# Reshaping a nanobody against nucleoid-associated protein GX702_12770

The target is the nucleoid-associated protein GX702_12770, from the Terrabacteria group, and the binder is a nanobody (VHH). All structures and outcomes here are computational predictions, and none comes from an assay.

Target sequence: MGSKGKRRFKAPKGPGGNMMRQLEELQNQMAQAQSSLEEETVTVSVGGGAITVVMSGTQELKSIKIQPEVVDPEDVEMLQDLIVAAIKEAQNKSQELAASKLGPLAGGIDIPGLF

Starting nanobody: QVQLQQSGGGLVQAGGSLRLSCAASGRTLRRYEVGWFRQAPGKEREFVGGILWSVGFTTYADSVRGRFTISRDDAKATVYLQMNSLKPEDTAVYYCATVPVGQAVDADNGYNIWGQGTQVTVSS

The two are predicted to dock like this:
């Protein structure tokens, strides 16, 4: 019987090995969730559809649609207010989307602060 | 503070028409969105349509598009809901509501000043 000595790396079934595997899998799941958030979007309308904004789960503004009927050269301030409102709400929904995707994964980490 | 006074409504036969009115008390609606909502007995309140006062931009729920028209009268600070081709399923209490421009997101969110409601009943 040859020596199976301690030169072999750690046993694969120990508590440390299981924790490291869980951490690696969690990191992969978080990376996949982050990548999917770049492709997922939220859509917001204000003014009853006067302005529609599309934003990614990573806060990237993808598009703005403005109805021609709400473009009034004599009242640019109203248009500005509508656009700001749409973008602010899109940012809120984008944050909620990210929280829904990443929150459960972050809550499964046994070693806080590692990531 | 804006106060809303509703009028109109009543009983009408299917296929008929009614016009609802929503008057703001002594104040311009220039920087307001005005929405119409309805609530049938035992049902959730639903958006019917709305108008962005300053430019007259209107929107409608799919269930009423083509039959209902929203308009306004600047001199009277009044919004109208013209309801044509009425059906029994249009029977409900109708409400108007306002919110400053840009503070309502989506159809029902953020309206904070409401009229008292008016009954519309459509008989077959």
């Amino acid at each position: 019987m040859g020596s199976k000595g301690k030169r072999r790396f750690k046993a694969p079934k120990g508590p440390g090995g299981n924790m490291m595997r869980q951490l690696e899998e969690l990191q992969n799941q978080m990376a996949q969730a982050q990548s999917s958030l770049e492709e997922e979007t939220v859509t917001v309308s204000v003014g009853g559809g006067a302005i529609t904004v599309v934003m990614s789960g990573t806060q990237e503004l993808k598009s703005i649609k403005i109805q021609p009927e709400v473009v009034d050269p004599e009242d640019v301030e109203m248009l500005q207010d509508l656009i700001v409102a749409a973008i602010k709400e899109a940012q809120n929904k984008s944050q909620e989307l990210a929280a829904s995707k990443l929150g459960p994964l972050a809550g499964g980490i046994d070693i806080p602060g590692l990531f | 503070q804006v106060q809303l006074q509703q009028s109109g409504g009543g009983l009408v036969q299917a296929g008929g028409s009614l016009r609802l009115s929503c008057a703001a008390s002594g104040r311009t609606l220039r920087r307001y969105e005005v929405g119409w909502f309805r609530q049938a007995p035992g049902k959730e309140r639903e958006f019917v349509g709305g108008i962005l006062w300053s430019v007259g931009f209107t929107t409608y729920a799919d269930s009423v598009r083509g039959r209902f028209t929203i308009s306004r009268d600047d001199a009277k600070a009044t919004v109208y809901l013209q309801m044509n081709s009425l059906k029994p399923e249009d029977t409900a209490v109708y409400y108007c509501a306002t919110v400053p421009v840009g503070q309502a997101v989506d159809a029902d969110n953020g309206y904070n000043i409401w009229g008292q409601g008016t009954q519309v009943t459509v008989s077959s």

Numbering runs sequentially along each chain, without an antibody scheme. The target's site combines a strand, a glycine-rich loop (G47 to G49) and helical surface where hydrophobic V70, M78 and L82 lie among acidic residues.

In the starting model, the nanobody's CDR1 pairs R31 with target D81 and sets E33 against target G47. In CDR2, L52 and V55 meet target M78, while F57 and T59 cover the glycine-rich loop. In CDR3, V101 rests on target M78 and L82, V105 meets E89, and D106 bonds to S45 and K93. Every change below is to the nanobody, and each variant is made from the best design so far and compared with it.

## 1. Serine 54, valine 55 and valine 105

S54→F/V55→I/V105→P ranks lower. In the starting design, S54 grazes target D75 and M78, V55 sits against V70 and M78, and V105 lies on E89. The variant has no reliable binding pose, so its contacts are unknown. Extra bulk may crowd CDR2, or proline may distort CDR3.

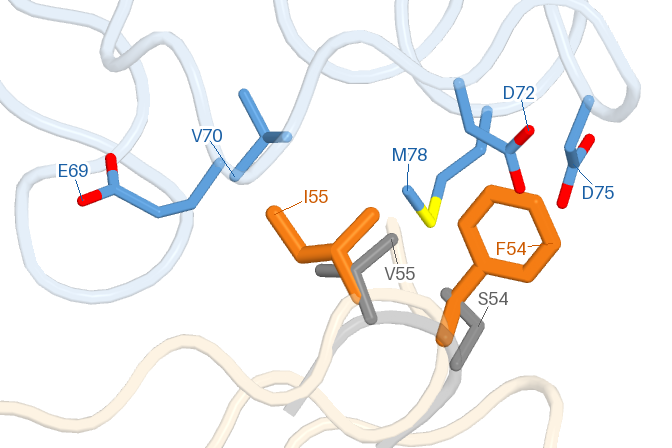
V55→I and S54→F, overlaid on the earlier pose near target V70, D75 and M78, with old side chains gray, new ones orange and target residues blue. Dashes in these pictures mark polar contacts in a single prediction; a bond that most other predictions lack is treated as absent in the text.

## 2. Positions 52, 57, 101 and 105

L52→P/F57→Y/V101→D/V105→P is predicted to weaken binding, and the model cannot place it with confidence. Aspartate puts a charge where V101 meets the target's hydrophobic M78 and L82, and prolines constrain both loops. Either could be costly, as could a hydroxyl on the closely packed F57.

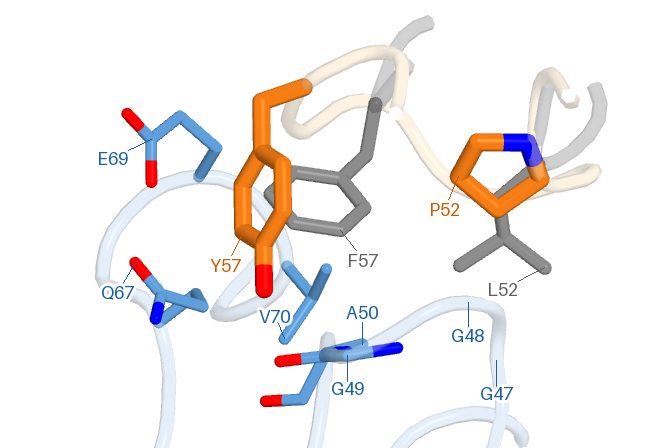
F57→Y and L52→P, overlaid on the earlier pose beside target G47 to A50, Q67, E69 and V70.

## 3. Arginine 31 and CDR3

R31→Y/G102→V/A104→M/V105→D underperforms in silico. No dependable complex emerges. Tyrosine cannot keep R31's salt bridge to target D81, and D105 would face the like-charged E89. Positions 102 and 104 also grow, so the cause remains open.

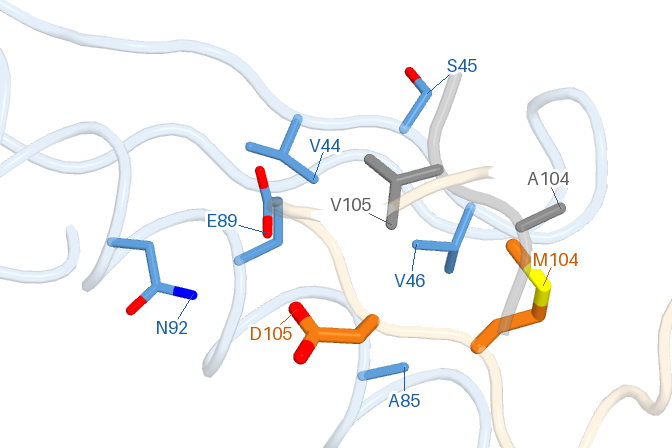
V105→D and A104→M, overlaid on the earlier pose near target V44 to V46, A85 and E89.

## 4. Arginine 31 and CDR2

With R31→G/L52→H/S54→K/V55→T, predicted affinity falls. The pose is uncertain. Glycine removes the charge that pairs with target D81, while histidine and threonine make the side chains against M78 more polar. These losses may outweigh anything lysine offers near target D75.

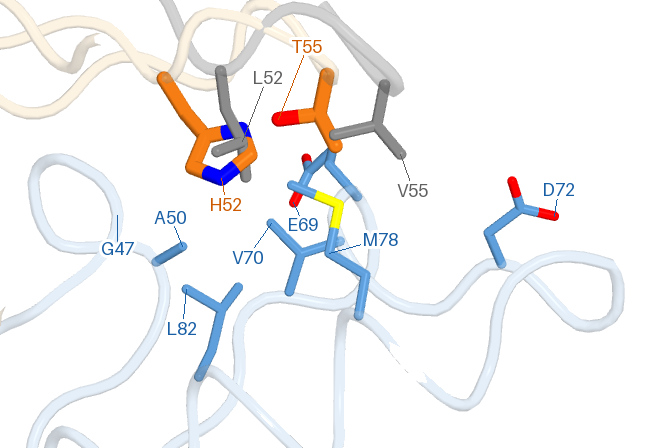
L52→H and V55→T near target V70, M78 and L82.

## 5. Serine 54

S54→R ranks about the same. Where serine only brushes the target, arginine forms salt bridges with D72 and D75 and lies against M78. Nanobody R30 also pairs with target D75, and V55 reaches E69. The added contacts bring no clear gain, perhaps because exposed ion pairs must compete with water, and the change is not kept.

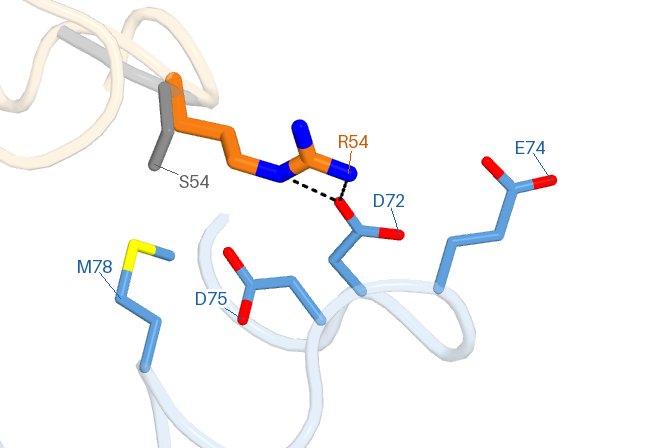
S54→R beside target D72, E74, D75 and M78.

## 6. Positions 31, 101, 102 and 105

R31→I/V101→I/G102→P/V105→I is predicted to impair binding. The model settles on no trustworthy arrangement. Although the valine-to-isoleucine changes are mild, the variant also gives up the salt bridge to target D81 and swaps flexible glycine for rigid proline beside target L82 and A85.

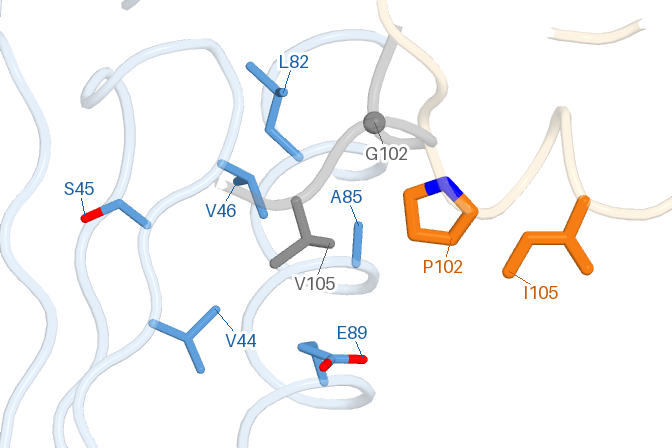
G102→P and V105→I, overlaid on the earlier pose near target V46, L82, A85 and E89.

## 7. Positions 31, 54 and 59

R31→K/S54→R/T59→H leaves predicted affinity roughly unchanged. K31 pairs with target E77 instead of D81, R54 again reaches D72 and D75, and H59 rests on G48 as threonine does. Nanobody D106 loses its salt bridge to target K93. Gains and losses may cancel, and the starting design stays in place.

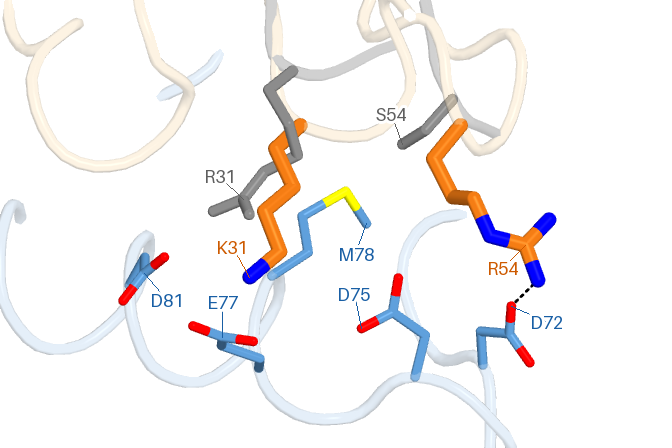
S54→R and R31→K among target D72, D75, E77, M78 and D81.

## 8. Glutamate 33, valine 55 and valine 101

E33→K/V55→P/V101→I ranks lower and cannot be positioned reliably. Lysine reverses a charge next to target G47, which offers no acidic partner. Proline could reshape the turn that holds V55 against target V70 and M78, though neither effect is tested alone.

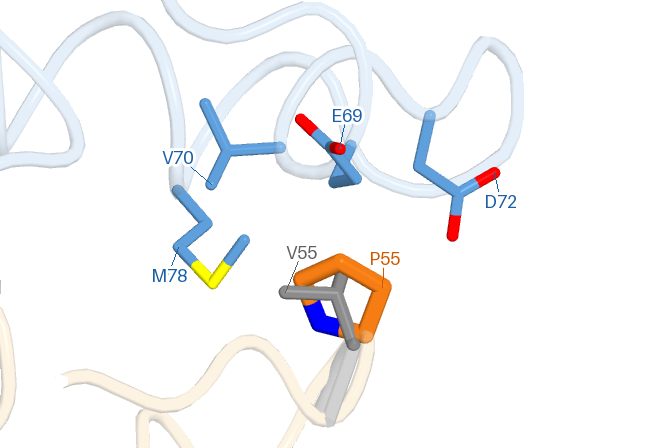
V55→P, overlaid on the earlier pose near target E69, V70, D72 and M78.

## 9. Alanine 104

A104→L underperforms in silico. Alanine makes only glancing contact with target V46 and G47, yet with leucine the predicted pose becomes unreliable. This single change suggests that the starting CDR3, as it sits, does not readily accommodate the larger side chain.

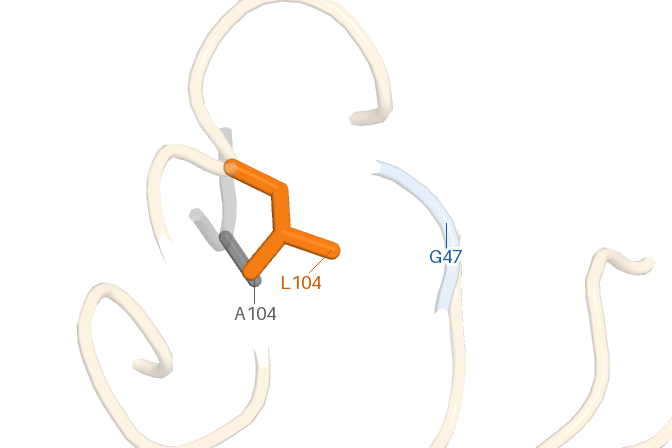
A104→L next to target G47.

## 10. Positions 31, 54 and 105

Predicted affinity falls with R31→K/S54→V/V105→L, and no convincing pose is found. K31 is tolerated in variant 7, so suspicion leans toward the other changes. Both add hydrophobic bulk near acidic target residues, valine by D75 and leucine by E89.

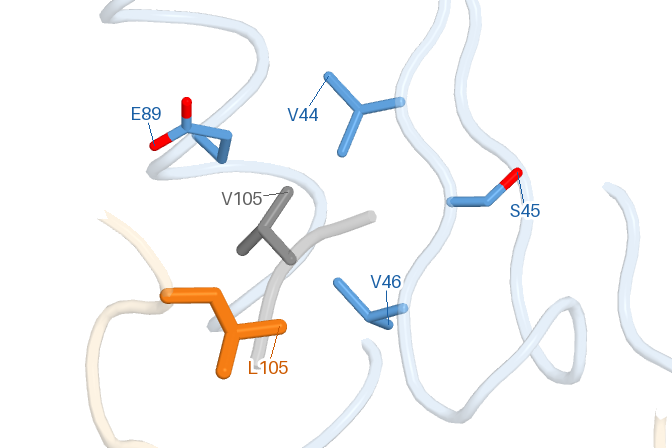
V105→L, overlaid on the earlier pose near target V44 to V46 and E89.

## 11. Positions 52, 54, 59 and 105

L52→Y/S54→L/T59→Y/V105→Y is predicted to weaken binding. Its placement on the target is unresolved. Every replacement is larger than the original, and tyrosine rings may not fit where L52 meets target M78 or T59 meets G48.

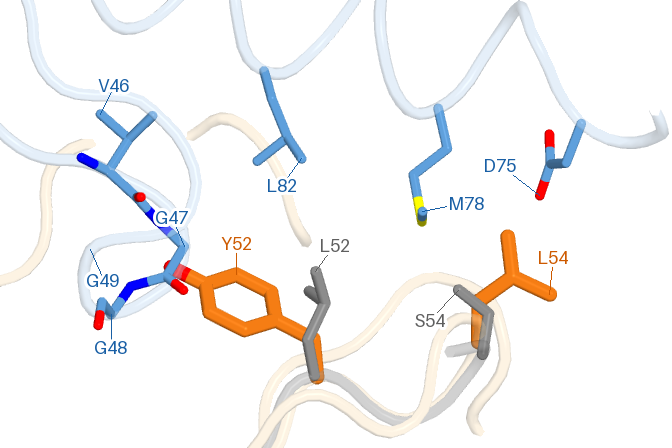
L52→Y and S54→L, overlaid on the earlier pose near target G47, D75, M78 and L82.

## 12. Glutamate 33, phenylalanine 57 and aspartate 106

E33→D/F57→Y/D106→N ranks lower. Conservative as these changes look, they leave no credible pose. They shorten the side chain against target G47, add a hydroxyl to the ring lying across G49, A50, Q67, E69 and V70, and remove the charge that pairs with K93. Any of these could matter.

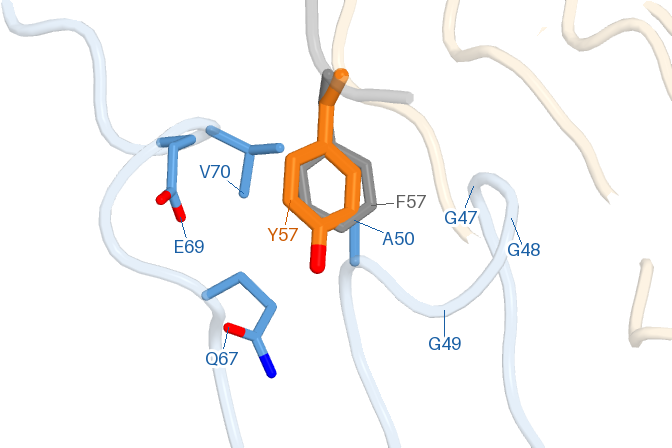
F57→Y beside target G47 to A50, Q67, E69 and V70.

## 13. Glycine 102

G102→R is predicted to strengthen binding greatly. Glycine scarcely reaches target L82 and A85, whereas arginine lies along D81 and V84 and forms a salt bridge with D81. A long nonpolar stem with a positive tip seems well suited to this helix, where acidic and hydrophobic residues adjoin.

Elsewhere, nanobody R31 gains contact with target E77, L52 reaches L82, and S54 hydrogen-bonds to D75, while D106 loses its bonds to S45 and K93. This variant becomes the best design so far.

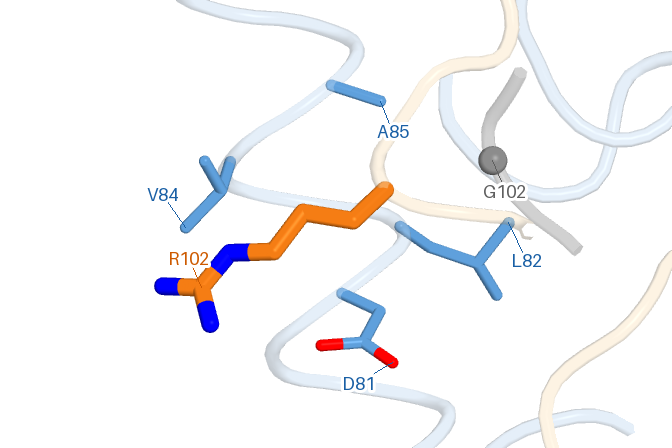
G102→R against target D81, L82, V84 and A85.

## 14. Valine 105

V105→K, made on the R102 design, performs about equally in silico. Lysine rests on target E89 much as valine does, without forming a salt bridge. Nanobody R31 trades target D81 for D75 and E77, D106 hydrogen-bonds to the S45 backbone, and V55 loses M78. Opposite charges in proximity bring no evident benefit here, and the change is set aside.

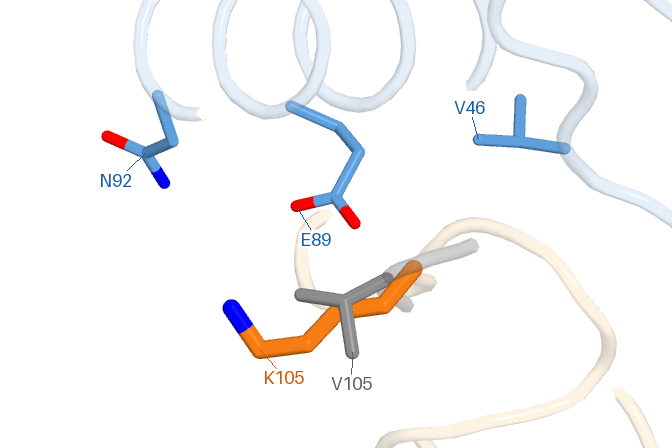
V105→K near target V46, E89 and N92.

## 15. Arginine 31, alanine 104 and valine 105

R31→H/A104→L/V105→K ranks higher. H31 gives up the salt bridge to target D81, but hydrogen-bonds to D75 and nestles against D75, E77 and M78. L104 makes hydrophobic contact with target V46, where alanine only skims A85. K105 stays on E89, which nanobody D106 now also touches and hydrogen-bonds through its backbone.

Leucine 104 ranks lower in variant 9, so its effect appears to depend on context, possibly on R102. K105 alone is neutral, which points toward H31, L104 or the combination. All three changes are carried forward.

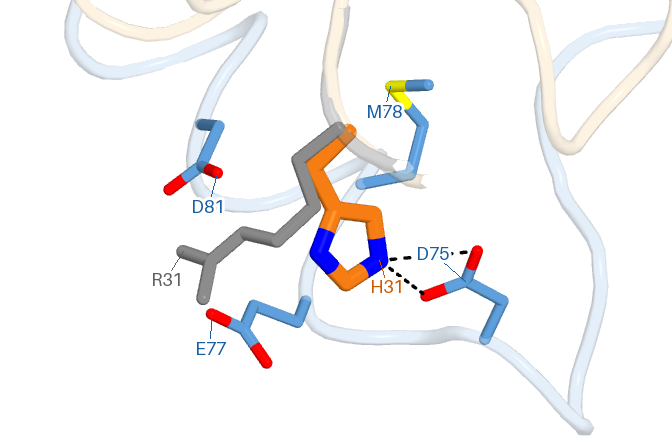
R31→H among target D75, E77, M78 and D81.

## 16. Aspartate 106

D106→Q makes little difference to predicted affinity. Glutamine keeps the contacts with target V44 and E89, including the backbone hydrogen bond, and adds a hydrogen bond to the S45 backbone. A negative charge thus seems dispensable at this stage, but aspartate is retained.

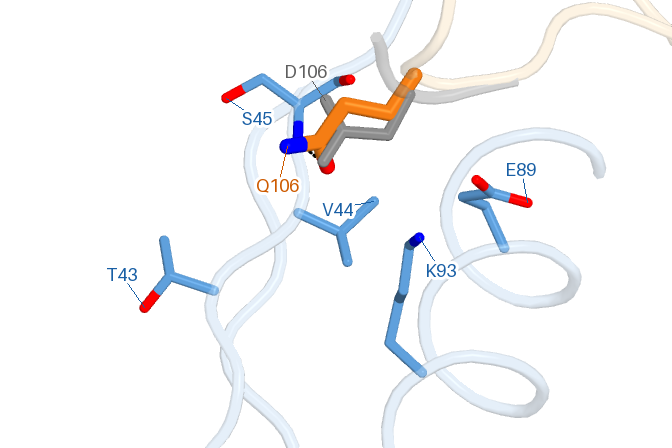
D106→Q near target T43 to S45, E89 and K93.

## 17. Positions 53, 54, 59 and 107

W53→F/S54→R/T59→N/A107→G is predicted to improve binding. R54 replaces serine's hydrogen bond to target D75 with salt bridges to D72 and D75, and lies against D75 and M78. F53 makes no lasting contact, whereas tryptophan brushes M78. N59 stays on target G48, and G107 comes just within reach of S45. Nanobody F57 gains contact with target G49, and L52 loses G47.

R54 makes the most visible new interactions, but it is neutral in variants 5 and 7, so the gain cannot be assigned to it alone. The whole set is adopted.

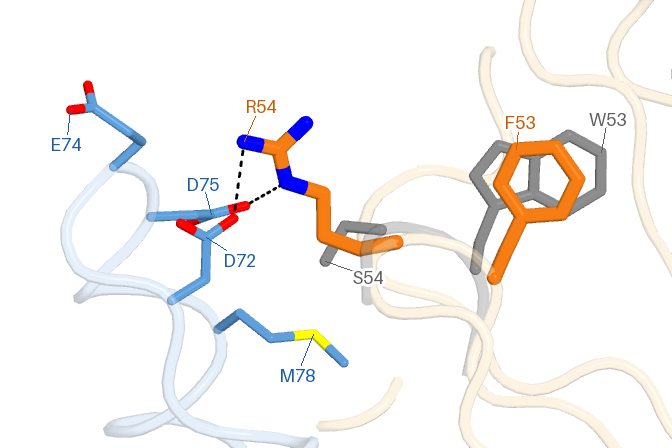
S54→R and W53→F near target D72, E74, D75 and M78.

## 18. Positions 52, 102, 104 and 106

With L52→I/R102→S/L104→G/D106→I, predicted affinity falls sharply. S102 still touches target D81 but loses V84, and G104 gives up the firm contact with V46. I106 shifts to target G47, abandoning V44 and the hydrogen bonds to S45 and E89, while V101 loses D81.

I52 adds contacts with target G47 and M78, and K105 gains a salt bridge to E89, but these do not compensate. The weakened grip of CDR3 is the likely cause, consistent with variant 13, and none of the changes is kept.

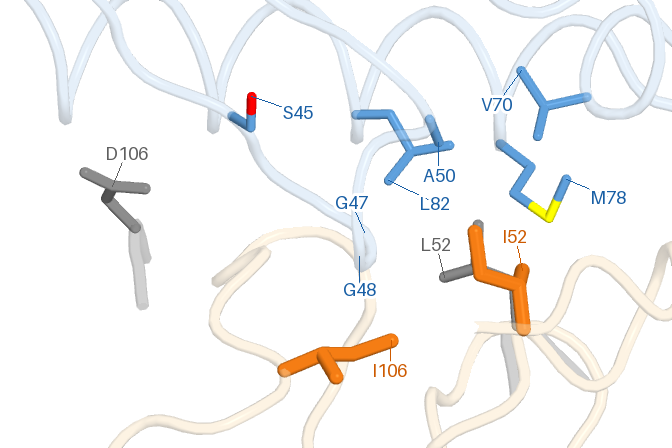
L52→I and D106→I near target S45, G47, M78 and L82.

## What this target wants from a binder

The best design overall is variant 17, which carries R31→H/W53→F/S54→R/T59→N/G102→R/A104→L/V105→K/A107→G. It ranks far higher than the starting nanobody, and its interface is predicted with confidence.

Final nanobody: QVQLQQSGGGLVQAGGSLRLSCAASGRTLRHYEVGWFRQAPGKEREFVGGILFRVGFTNYADSVRGRFTISRDDAKATVYLQMNSLKPEDTAVYYCATVPVRQLKDGDNGYNIWGQGTQVTVSS

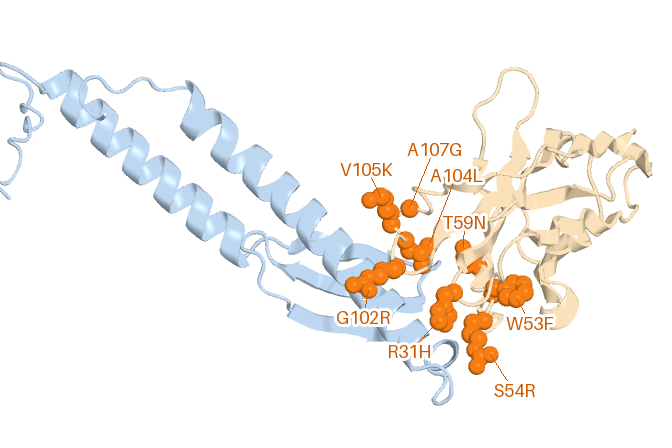
The whole final complex, with the target pale blue, the nanobody pale orange and side chains that differ from the start as orange spheres.

The predictions most clearly favor arginine at nanobody position 102, lying along target D81 and V84. It is the only change shown to help by itself. They also favor keeping hydrophobic L52, V55 and V101 over the target's V70, M78 and L82, and F57 across the glycine-rich loop, although these positions are only ever changed in combinations.

At the acidic rim, the favored design places H31 by target D75 and E77, and R54 by D72 and D75. Along the strand, it sets L104 on V46 and a polar residue at 106, aspartate or glutamine, that can hydrogen-bond to the S45 backbone. Position 105 accepts valine or lysine against target E89.

The predictions disfavor stripping back the side chains at 102 and 104 together. Combinations that put prolines in the contact loops, polar groups on the hydrophobic patch or several bulky residues into CDR2 also rank lower. An extra salt bridge does not guarantee a predicted gain, and a residue such as L104 is favored only in a suitable context.